# Mutating an antibody Fv against an Archaeoglobales HMA domain

The starting design is an antibody Fv that sits across the helices and adjoining loops of an HMA domain-containing protein from Archaeoglobales.

Target: MKVRLELSGLSCGGCIGVVKATLENAGAKVEKITLKEVEIEIEGDVEKYLKAIKEVGYDAKLKGKS

Starting design: VH: QVQLQQSGAEVKKPGESLKISCEASGYTFTSYAIGWVRQMPGKGLEWMGIIFPKLGFARYSPPFQGQVTITADRSITTAYLEWSSLKASDTAMYYCARLDHGKPDFRFDPWGQGTLVTVSS VL: DIQMTQSPDSLAVSLGERATINCESSQTLLDVDGKNNELAWYQQKPGQPPKLLISWGSTRASGVPDRFSGSGSGTSFTLTISSLQAEDVAVYYCQQLNSLDFTFGQGTRLEIK

Predicted structure:
């Protein structure tokens, strides 16, 4: 299923790289990512991915599902 | 005081394994990443890869993917760079450096003092 | 990956004169907001690890003398030493931080003329 997460605490392209790598490590397929938002394809509960982003020093909220 | 203390110089033969270390102190180890940089004799700096100790995963520059393994041990605040079978072309100085990836000033600081690895018959 | 190219490969400058080192990237290093250049400069003296001089293209690190300055944007960046001192003899590297493959330029060797 595809979900959109609102991102905060990112200030650079390197930060985007960190978030992307973190989500991939947790098992997500990253479709699009910006400083403000990421679209991922996941299986199971979105909380796993939100927690992973927080653990590397950023923040995320569920924005929508499709 | 934030410090990265690397293990001492190594002299090895081709085909031997090696694991060198980068011990961190003076900060919360799991809040930062550790990168590794190679400098072959008389050559420039080469990015090798990075580890995120909180989640325990690494990412590699393409030339080093499958050539080395980067790990970390959170209990002793130490990152590692490992070869399963050294080659003479692995002769180089190896540096670790800390990345503050959660701050606006995304930068590598500090750096370890370096570990010289010499691989020869 | 993002390729970083420095020029010149080596440079000889008289004490007290201006030294200029250039760095070009194969892709823009501006962040997605078009505000911040994700480029760092390092100094490496013989037998020492690299030392951070400049972050974000132009921000001096703590303790770095103000004769060091970084400028440029996008794909073209310059490190300037306004009045060369003897202790500035080193190799200088640029590094991009726009992607997780944090590539360096090949280095520029600076010597006293």
């Amino acid at each position: 299923m595809k979900v959109r997460l609102e991102l905060s605490g990112l200030s650079c392209g390197g930060c985007i790289g960190v978030v992307k790598a973190t989500l991939e490590n947790a098992g997500a397929k990253v479709e699009k990512i910006t400083l403000k938002e990421v679209e991922i394809e996941i299986e199971g509960d979105v909380e796993k991915y939100l927690k992973a982003i927080k653990e590397v020093g950023y923040d995320a909220k569920l924005k929508g599902k499709s | 005081q934030v410090q990265l203390q690397q293990s001492g110089a190594e002299v090895k033969k081709p085909g031997e394994s090696l694991k060198i270390s980068c011990e961190a102190s003076g900060y919360t180890f799991t809040s930062y990443a550790i990168g590794w940089v190679r400098q072959m004799p008389g050559k420039g700096l080469e990015w090798m890869g990075i580890i995120f100790p909180k989640l325990g995963f690494a990412r590699y520059s393409p030339p080093f993917q499958g050539q080395v393994t980067i790990t970390a041990d959170r209990s002793i605040t130490t990152a590692y760079l490992e070869w399963s079978s050294l080659k003479a072309s692995d002769t180089a100085m190896y540096y670790c450096a800390r990345l503050d990836h959660g701050k606006p000033d995304f930068r590598f600081d500090p750096w370890g003092q370096g570990t010289l690895v010499t691989v020869s018959s | 990956d993002i390729q970083m190219t420095q020029s010149p490969d080596s440079l000889a400058v008289s004490l007290g004169e201006r030294a200029t080192i250039n760095c070009e990237s194969s892709q823009t290093l501006l962040d997605v907001d078009g505000k911040n250049n994700e480029l760092a400069w390092y100094q490496q003296k013989p037998g020492q690890p690299p030392k951070l001089l400049i972050s974000w293209g132009s921000t001096r690190a703590s303790g770095v003398p103000d004769r060091f300055s970084g400028s440029g944007s996008g794909t073209s960046f310059t490190l300037t030493i306004s009045s060369l001192q003897a202790e500035d003899v080193a190799v200088y590297y640029c590094q991009q931080l726009n992607s997780l493959d944090f590539t360096f330029g090949q280095g520029t060797r600076l010597e006293i003329k």

Heavy-chain CDR-H2 covers the target's helical face from V18 to N25, plus E55 and V56. CDR-H3 and the light chain surround target residues C12 to V18. Numbering is sequential along each chain. All structures are predicted, and the binding outcomes are computed from their interfaces rather than measured.

Step 1. Light-chain L97V shortens a CDR-L3 residue whose backbone hydrogen-bonds to target G14. The variant ranks worse and is dropped. The bond survives, so the contacts do not explain the loss.

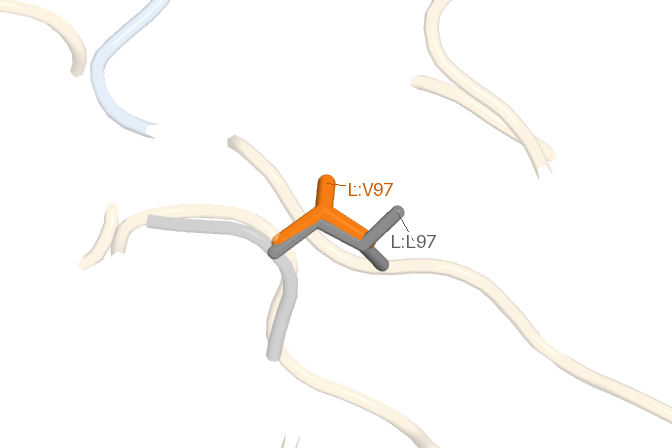
Light-chain L97V, with the old side chain gray and the new one orange; target residues, blue in other close-ups, are too distant to appear. Only one of the repeated predictions is pictured each time, with dashes for its possible hydrogen bonds; the text goes by what most predictions agree on, which may be fewer bonds.

Step 2. Light-chain V32P alters a CDR-L1 residue lying against target I16 and L35. Predicted affinity rises, making this the running best. Proline retains the target I16 contact and may help by stiffening the loop.

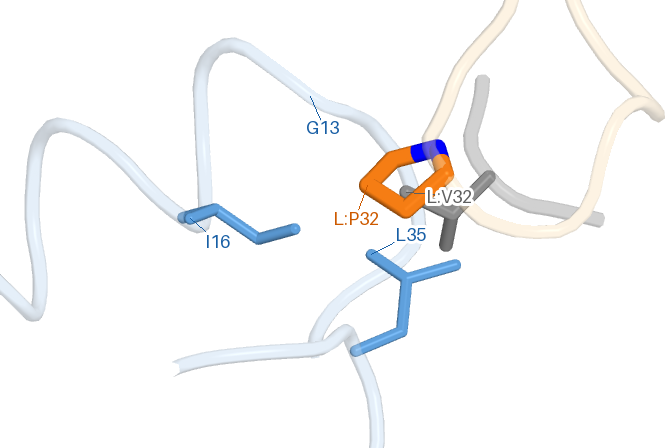
Light-chain V32P with target G13, I16 and L35.

Step 3. Heavy-chain L55G + F57L accompanies light-chain L97Y + N98E. The old heavy-chain pair covers target A21, T22, N25, A52, E55 and V56, while the light-chain pair sits by target G14. The result is a large predicted loss. New backbone bonds form, but heavy-chain L57 shifts to target V56, and heavy-chain R59 loses its salt bridge to target E24. Smaller side chains may unseat CDR-H2.

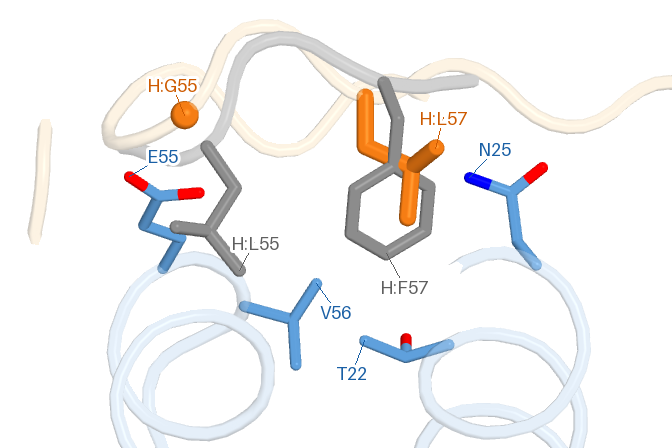
Heavy-chain L55G + F57L with target T22, N25, E55 and V56, the old binder overlaid on the new pose.

Step 4. Heavy-chain K54V + L55R changes two CDR-H2 residues touching target E55, with the leucine also reaching target A52 and V56. The pair ranks better and is carried forward. Valine rests against target E55, while arginine forms a salt bridge with it and hydrogen-bonds to target N25. Positive charge seems better placed at heavy-chain position 55.

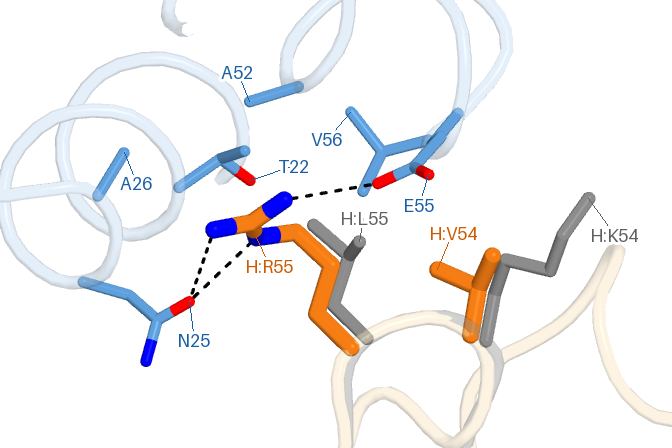
Heavy-chain K54V + L55R with target N25, A52, E55 and V56.

Step 5. Heavy-chain G102R + K103R + P104G joins light-chain D31S. The old CDR-H3 residues at most graze target Y58 and S11, and the aspartate contacts target C12. This set is predicted to improve binding and becomes the running best. Heavy-chain R102 meets target G57, while heavy-chain V54 and H101 gain contacts with target V56 and V18, respectively. The loop may settle more closely, though no single mutation can be credited.

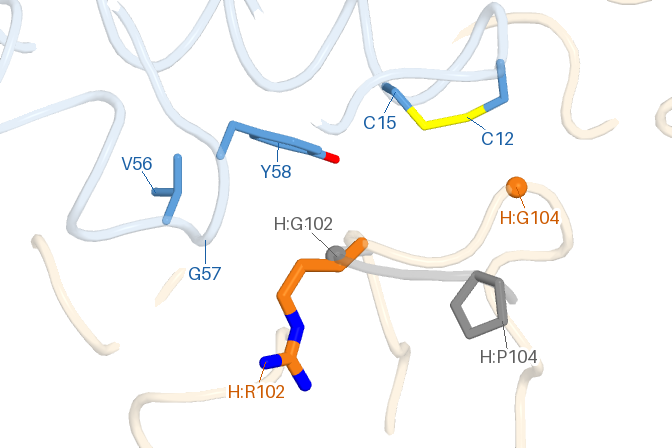
Heavy-chain G102R + P104G with target C12, C15, G57 and Y58.

Step 6. Heavy-chain F52S + light-chain P32T replaces the ring on target V18 and the proline now touching target C12, G13, I16 and L35. Predicted affinity falls sharply. No reliable pose emerges, possibly because both chains give up nonpolar packing at once.

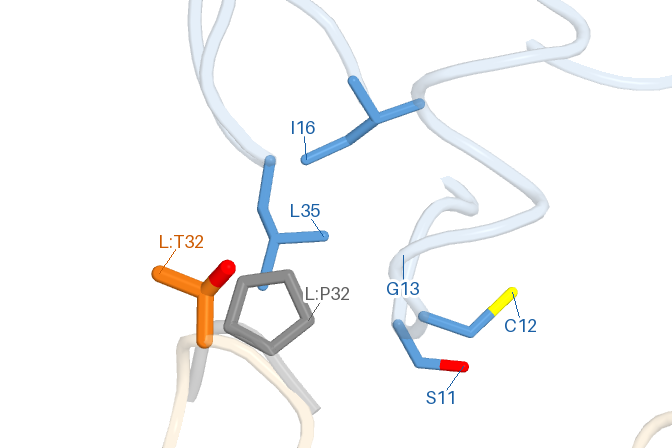
Light-chain P32T overlaid on the earlier pose, with target C12, G13, I16 and L35.

Step 7. Heavy-chain H101F + light-chain E38R changes two hydrogen-bonding residues: histidine engages the backbone of target V56, and glutamate that of target G13. The variant ranks far worse. Its placement is uncertain, but phenylalanine lacks histidine's polar atoms, and arginine substitutes a donor for an acceptor.

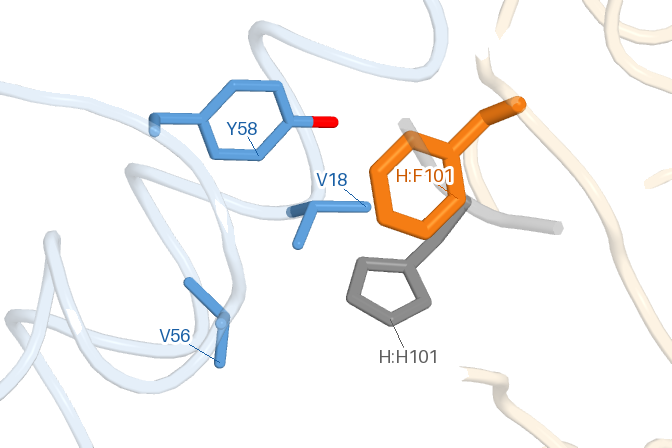
Heavy-chain H101F overlaid on the earlier pose, with target V18, V56 and Y58.

Step 8. Heavy-chain R55K + R59Y + H101D comes with light-chain L100I. The arginines pair with target E55 and E24, histidine contacts target V18 and V56, and leucine covers target G17 and V18. A large predicted loss follows. Aspartate hydrogen-bonds to target Y58, but both salt bridges vanish and packing around target V18 thins, which probably outweighs that bond.

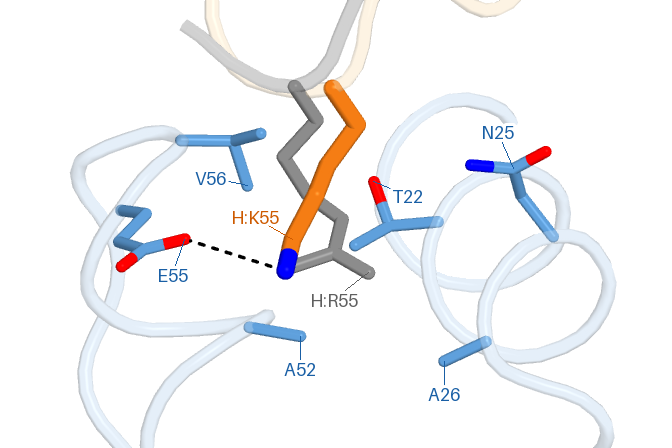
Heavy-chain R55K with target N25, A52 and E55.

Step 9. Heavy-chain V54K restores the original lysine where valine touches target E55 and V56. The reversal is predicted to impair binding, so valine stays. Lysine contacts only target E55, suggesting that valine's nonpolar contact with target V56 is useful.

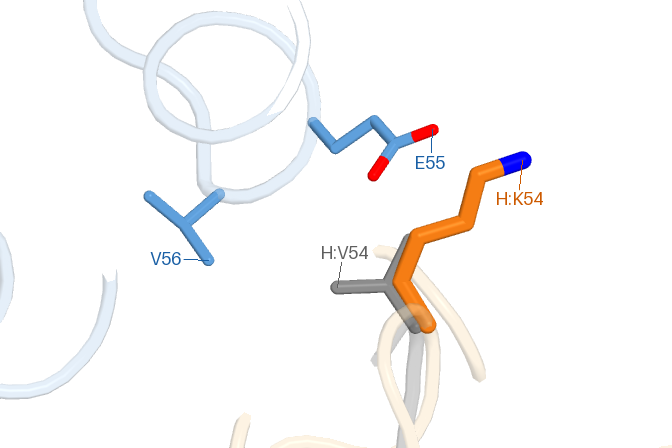
Heavy-chain V54K with target E55 and V56.

Step 10. Heavy-chain F52G + G104T + F106E is combined with light-chain N98R. Both phenylalanines touch target V18, and heavy-chain F106 also covers target C12, G14 and C15. The glycine skims those cysteines, and the asparagine's backbone bonds to target G14. Predicted affinity drops steeply. The complex cannot be modelled with confidence, plausibly because two rings are removed and a charge is introduced at a nonpolar patch.

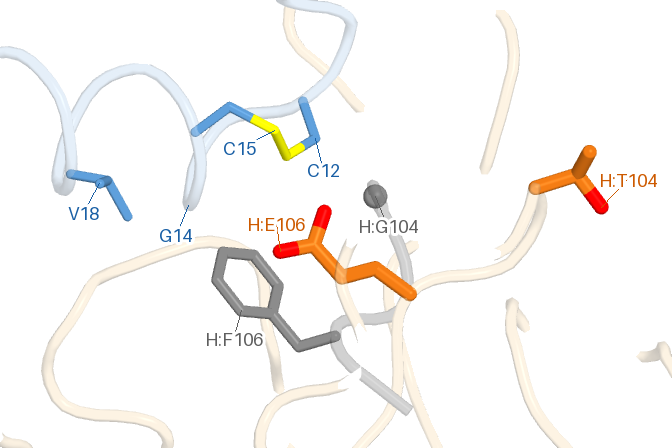
Heavy-chain G104T + F106E overlaid on the earlier pose, with target C12, G14, C15 and V18.

Step 11. Heavy-chain F52T + G104A accompanies light-chain D33N + E38D. In order, the old residues touch target V18, graze the target cysteines, contact target L35 and bond to target G13. The combination ranks far worse. Light-chain D38 preserves the glutamate's contacts and new bonds reach target S11, but threonine leaves target V18 for V56. Losing the ring may cost more than those bonds return.

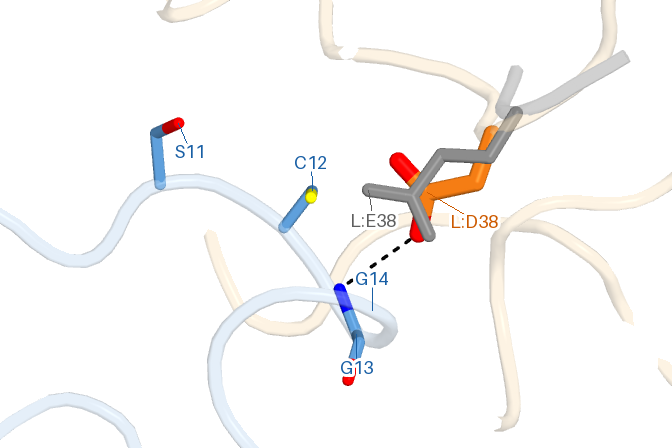
Light-chain E38D with target S11, C12, G13 and G14.

Step 12. Heavy-chain G104N adds a side chain where glycine only brushes target C12 and C15. The ranking is essentially unchanged, and glycine is retained. Asparagine bonds to the backbone of target G9 and S11 and contacts target L10 through C12, plus C15. The cost of burying a polar group may cancel the benefit.

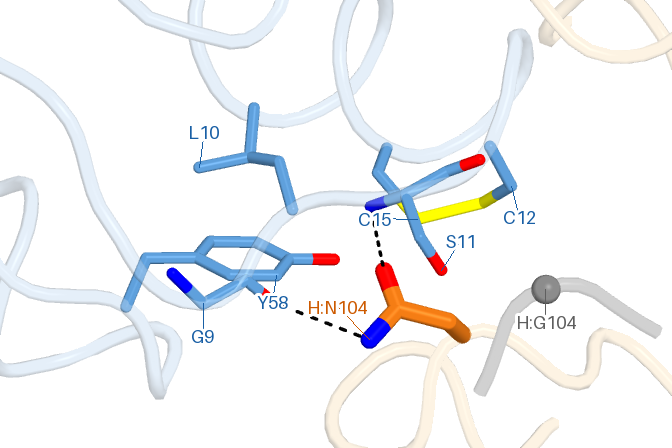
Heavy-chain G104N with target G9, L10, S11, C12 and C15.

Step 13. Heavy-chain R59W joins light-chain S31W + P32W + N98S. The arginine engages target A21 and E24, while the light-chain residues line target S11 to G14, I16 and L35. The predicted loss is large. Light-chain W31 makes broad contact, but light-chain W32 touches only target L35, and the bonds to target A21, E24 and G14 disappear. Added bulk apparently cannot replace these interactions.

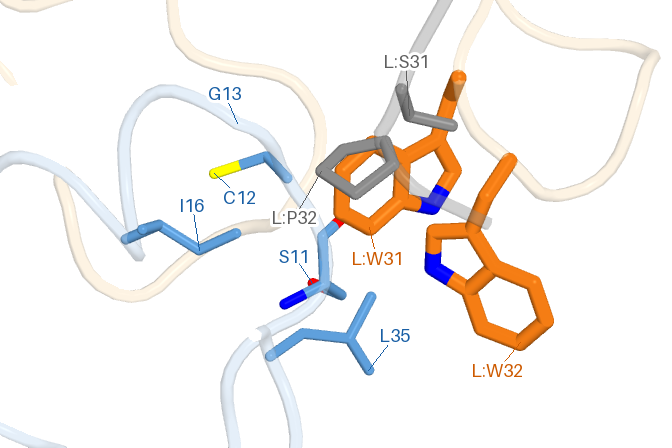
Light-chain S31W + P32W with target S11, C12, G13, I16 and L35.

Step 14. Heavy-chain F57V + G104S + F106Y comes with light-chain D33T. Heavy-chain F57 lies on target A21, T22 and N25, the CDR-H3 pair faces the target cysteines, and the aspartate touches target L35. These mutations are predicted to impair binding severely. Tyrosine bonds to target C15 and Y58 but leaves target V18, and valine misses target T22. Reduced helix packing is a possible cause.

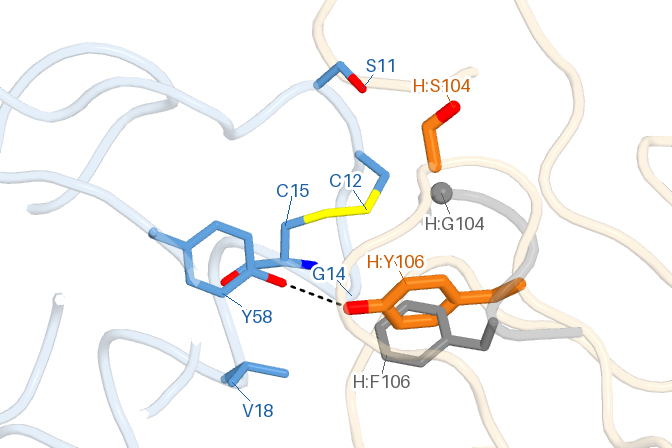
Heavy-chain G104S + F106Y with target C12, C15, V18 and Y58.

Step 15. Heavy-chain F52L + R55F + F106N is paired with light-chain S99A. This replaces both rings on target V18, the arginine bonded to target N25 and E55, and a serine without lasting contact. The design ranks far worse. Leucine and the new phenylalanine fit against the helices, but asparagine scarcely reaches target C12. Uncovering the cysteine patch and losing the salt bridge may both contribute.

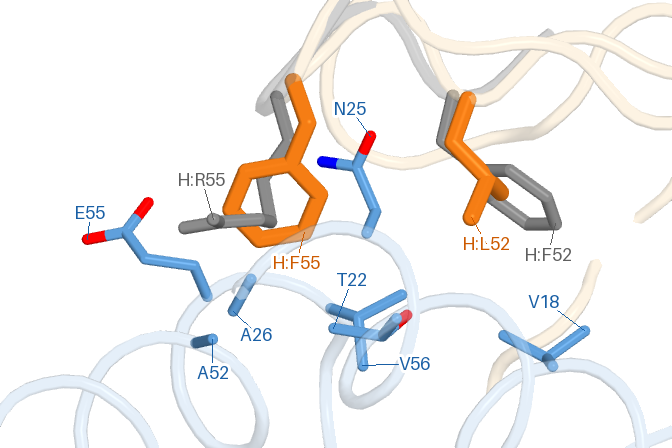
Heavy-chain F52L + R55F with target V18, T22, A52, E55 and V56.

Step 16. Light-chain N98H changes a CDR-L3 residue sharing a backbone hydrogen bond with target G14. Predicted affinity holds about level, and the running best stands. Histidine keeps the bond, consistent with an interaction made through the main chain.

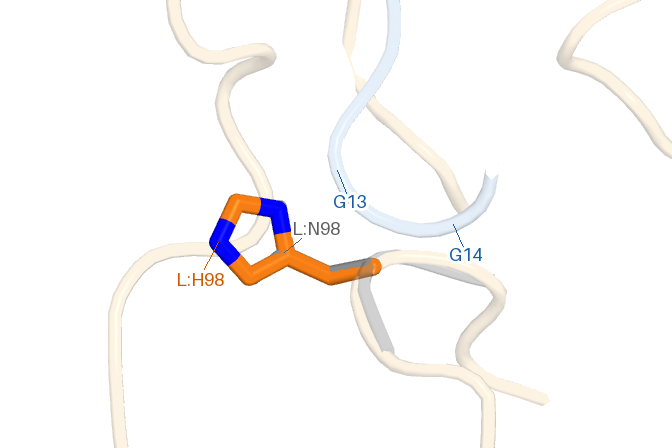
Light-chain N98H with target G13 and G14.

The overall best is the design from step 5, carrying heavy-chain K54V + L55R + G102R + K103R + P104G and light-chain D31S + V32P. It ranks far better than the start, with a confidently predicted interface.

Final design: VH: QVQLQQSGAEVKKPGESLKISCEASGYTFTSYAIGWVRQMPGKGLEWMGIIFPVRGFARYSPPFQGQVTITADRSITTAYLEWSSLKASDTAMYYCARLDHRRGDFRFDPWGQGTLVTVSS VL: DIQMTQSPDSLAVSLGERATINCESSQTLLSPDGKNNELAWYQQKPGQPPKLLISWGSTRASGVPDRFSGSGSGTSFTLTISSLQAEDVAVYYCQQLNSLDFTFGQGTRLEIK

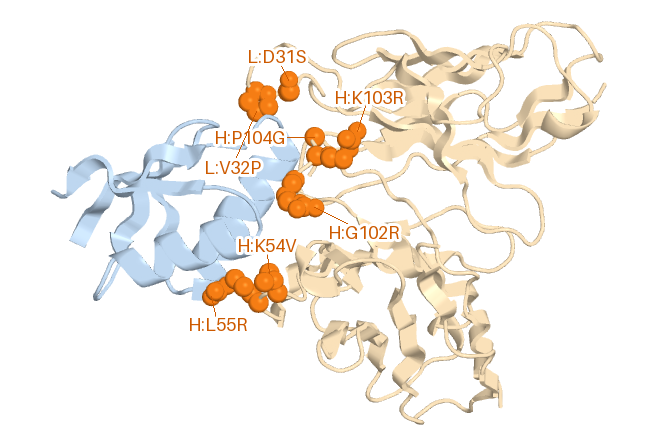
The final complex, with the target pale blue, the binder pale orange and side chains that differ from the start as orange spheres.

The predictions favor an aromatic core with polar anchors around it. Heavy-chain F52 and F106 cover target V18 and the cysteine patch, while heavy-chain F57 lies farther along that helix. Heavy-chain R55 and R59 pair with target E55 and E24, and heavy-chain H101 and light-chain E38 hydrogen-bond to the target backbone. These positions change only alongside others, so their individual importance is inferred. Single mutations directly support valine over lysine at heavy-chain 54, proline over valine at light-chain 32 and leucine over valine at light-chain 97.

Heavy-chain 104 tolerates asparagine, and light-chain 98 tolerates histidine. The predictions disfavor combinations that shrink the core rings, make them polar or remove the salt bridges, even when extra contacts form around target S11.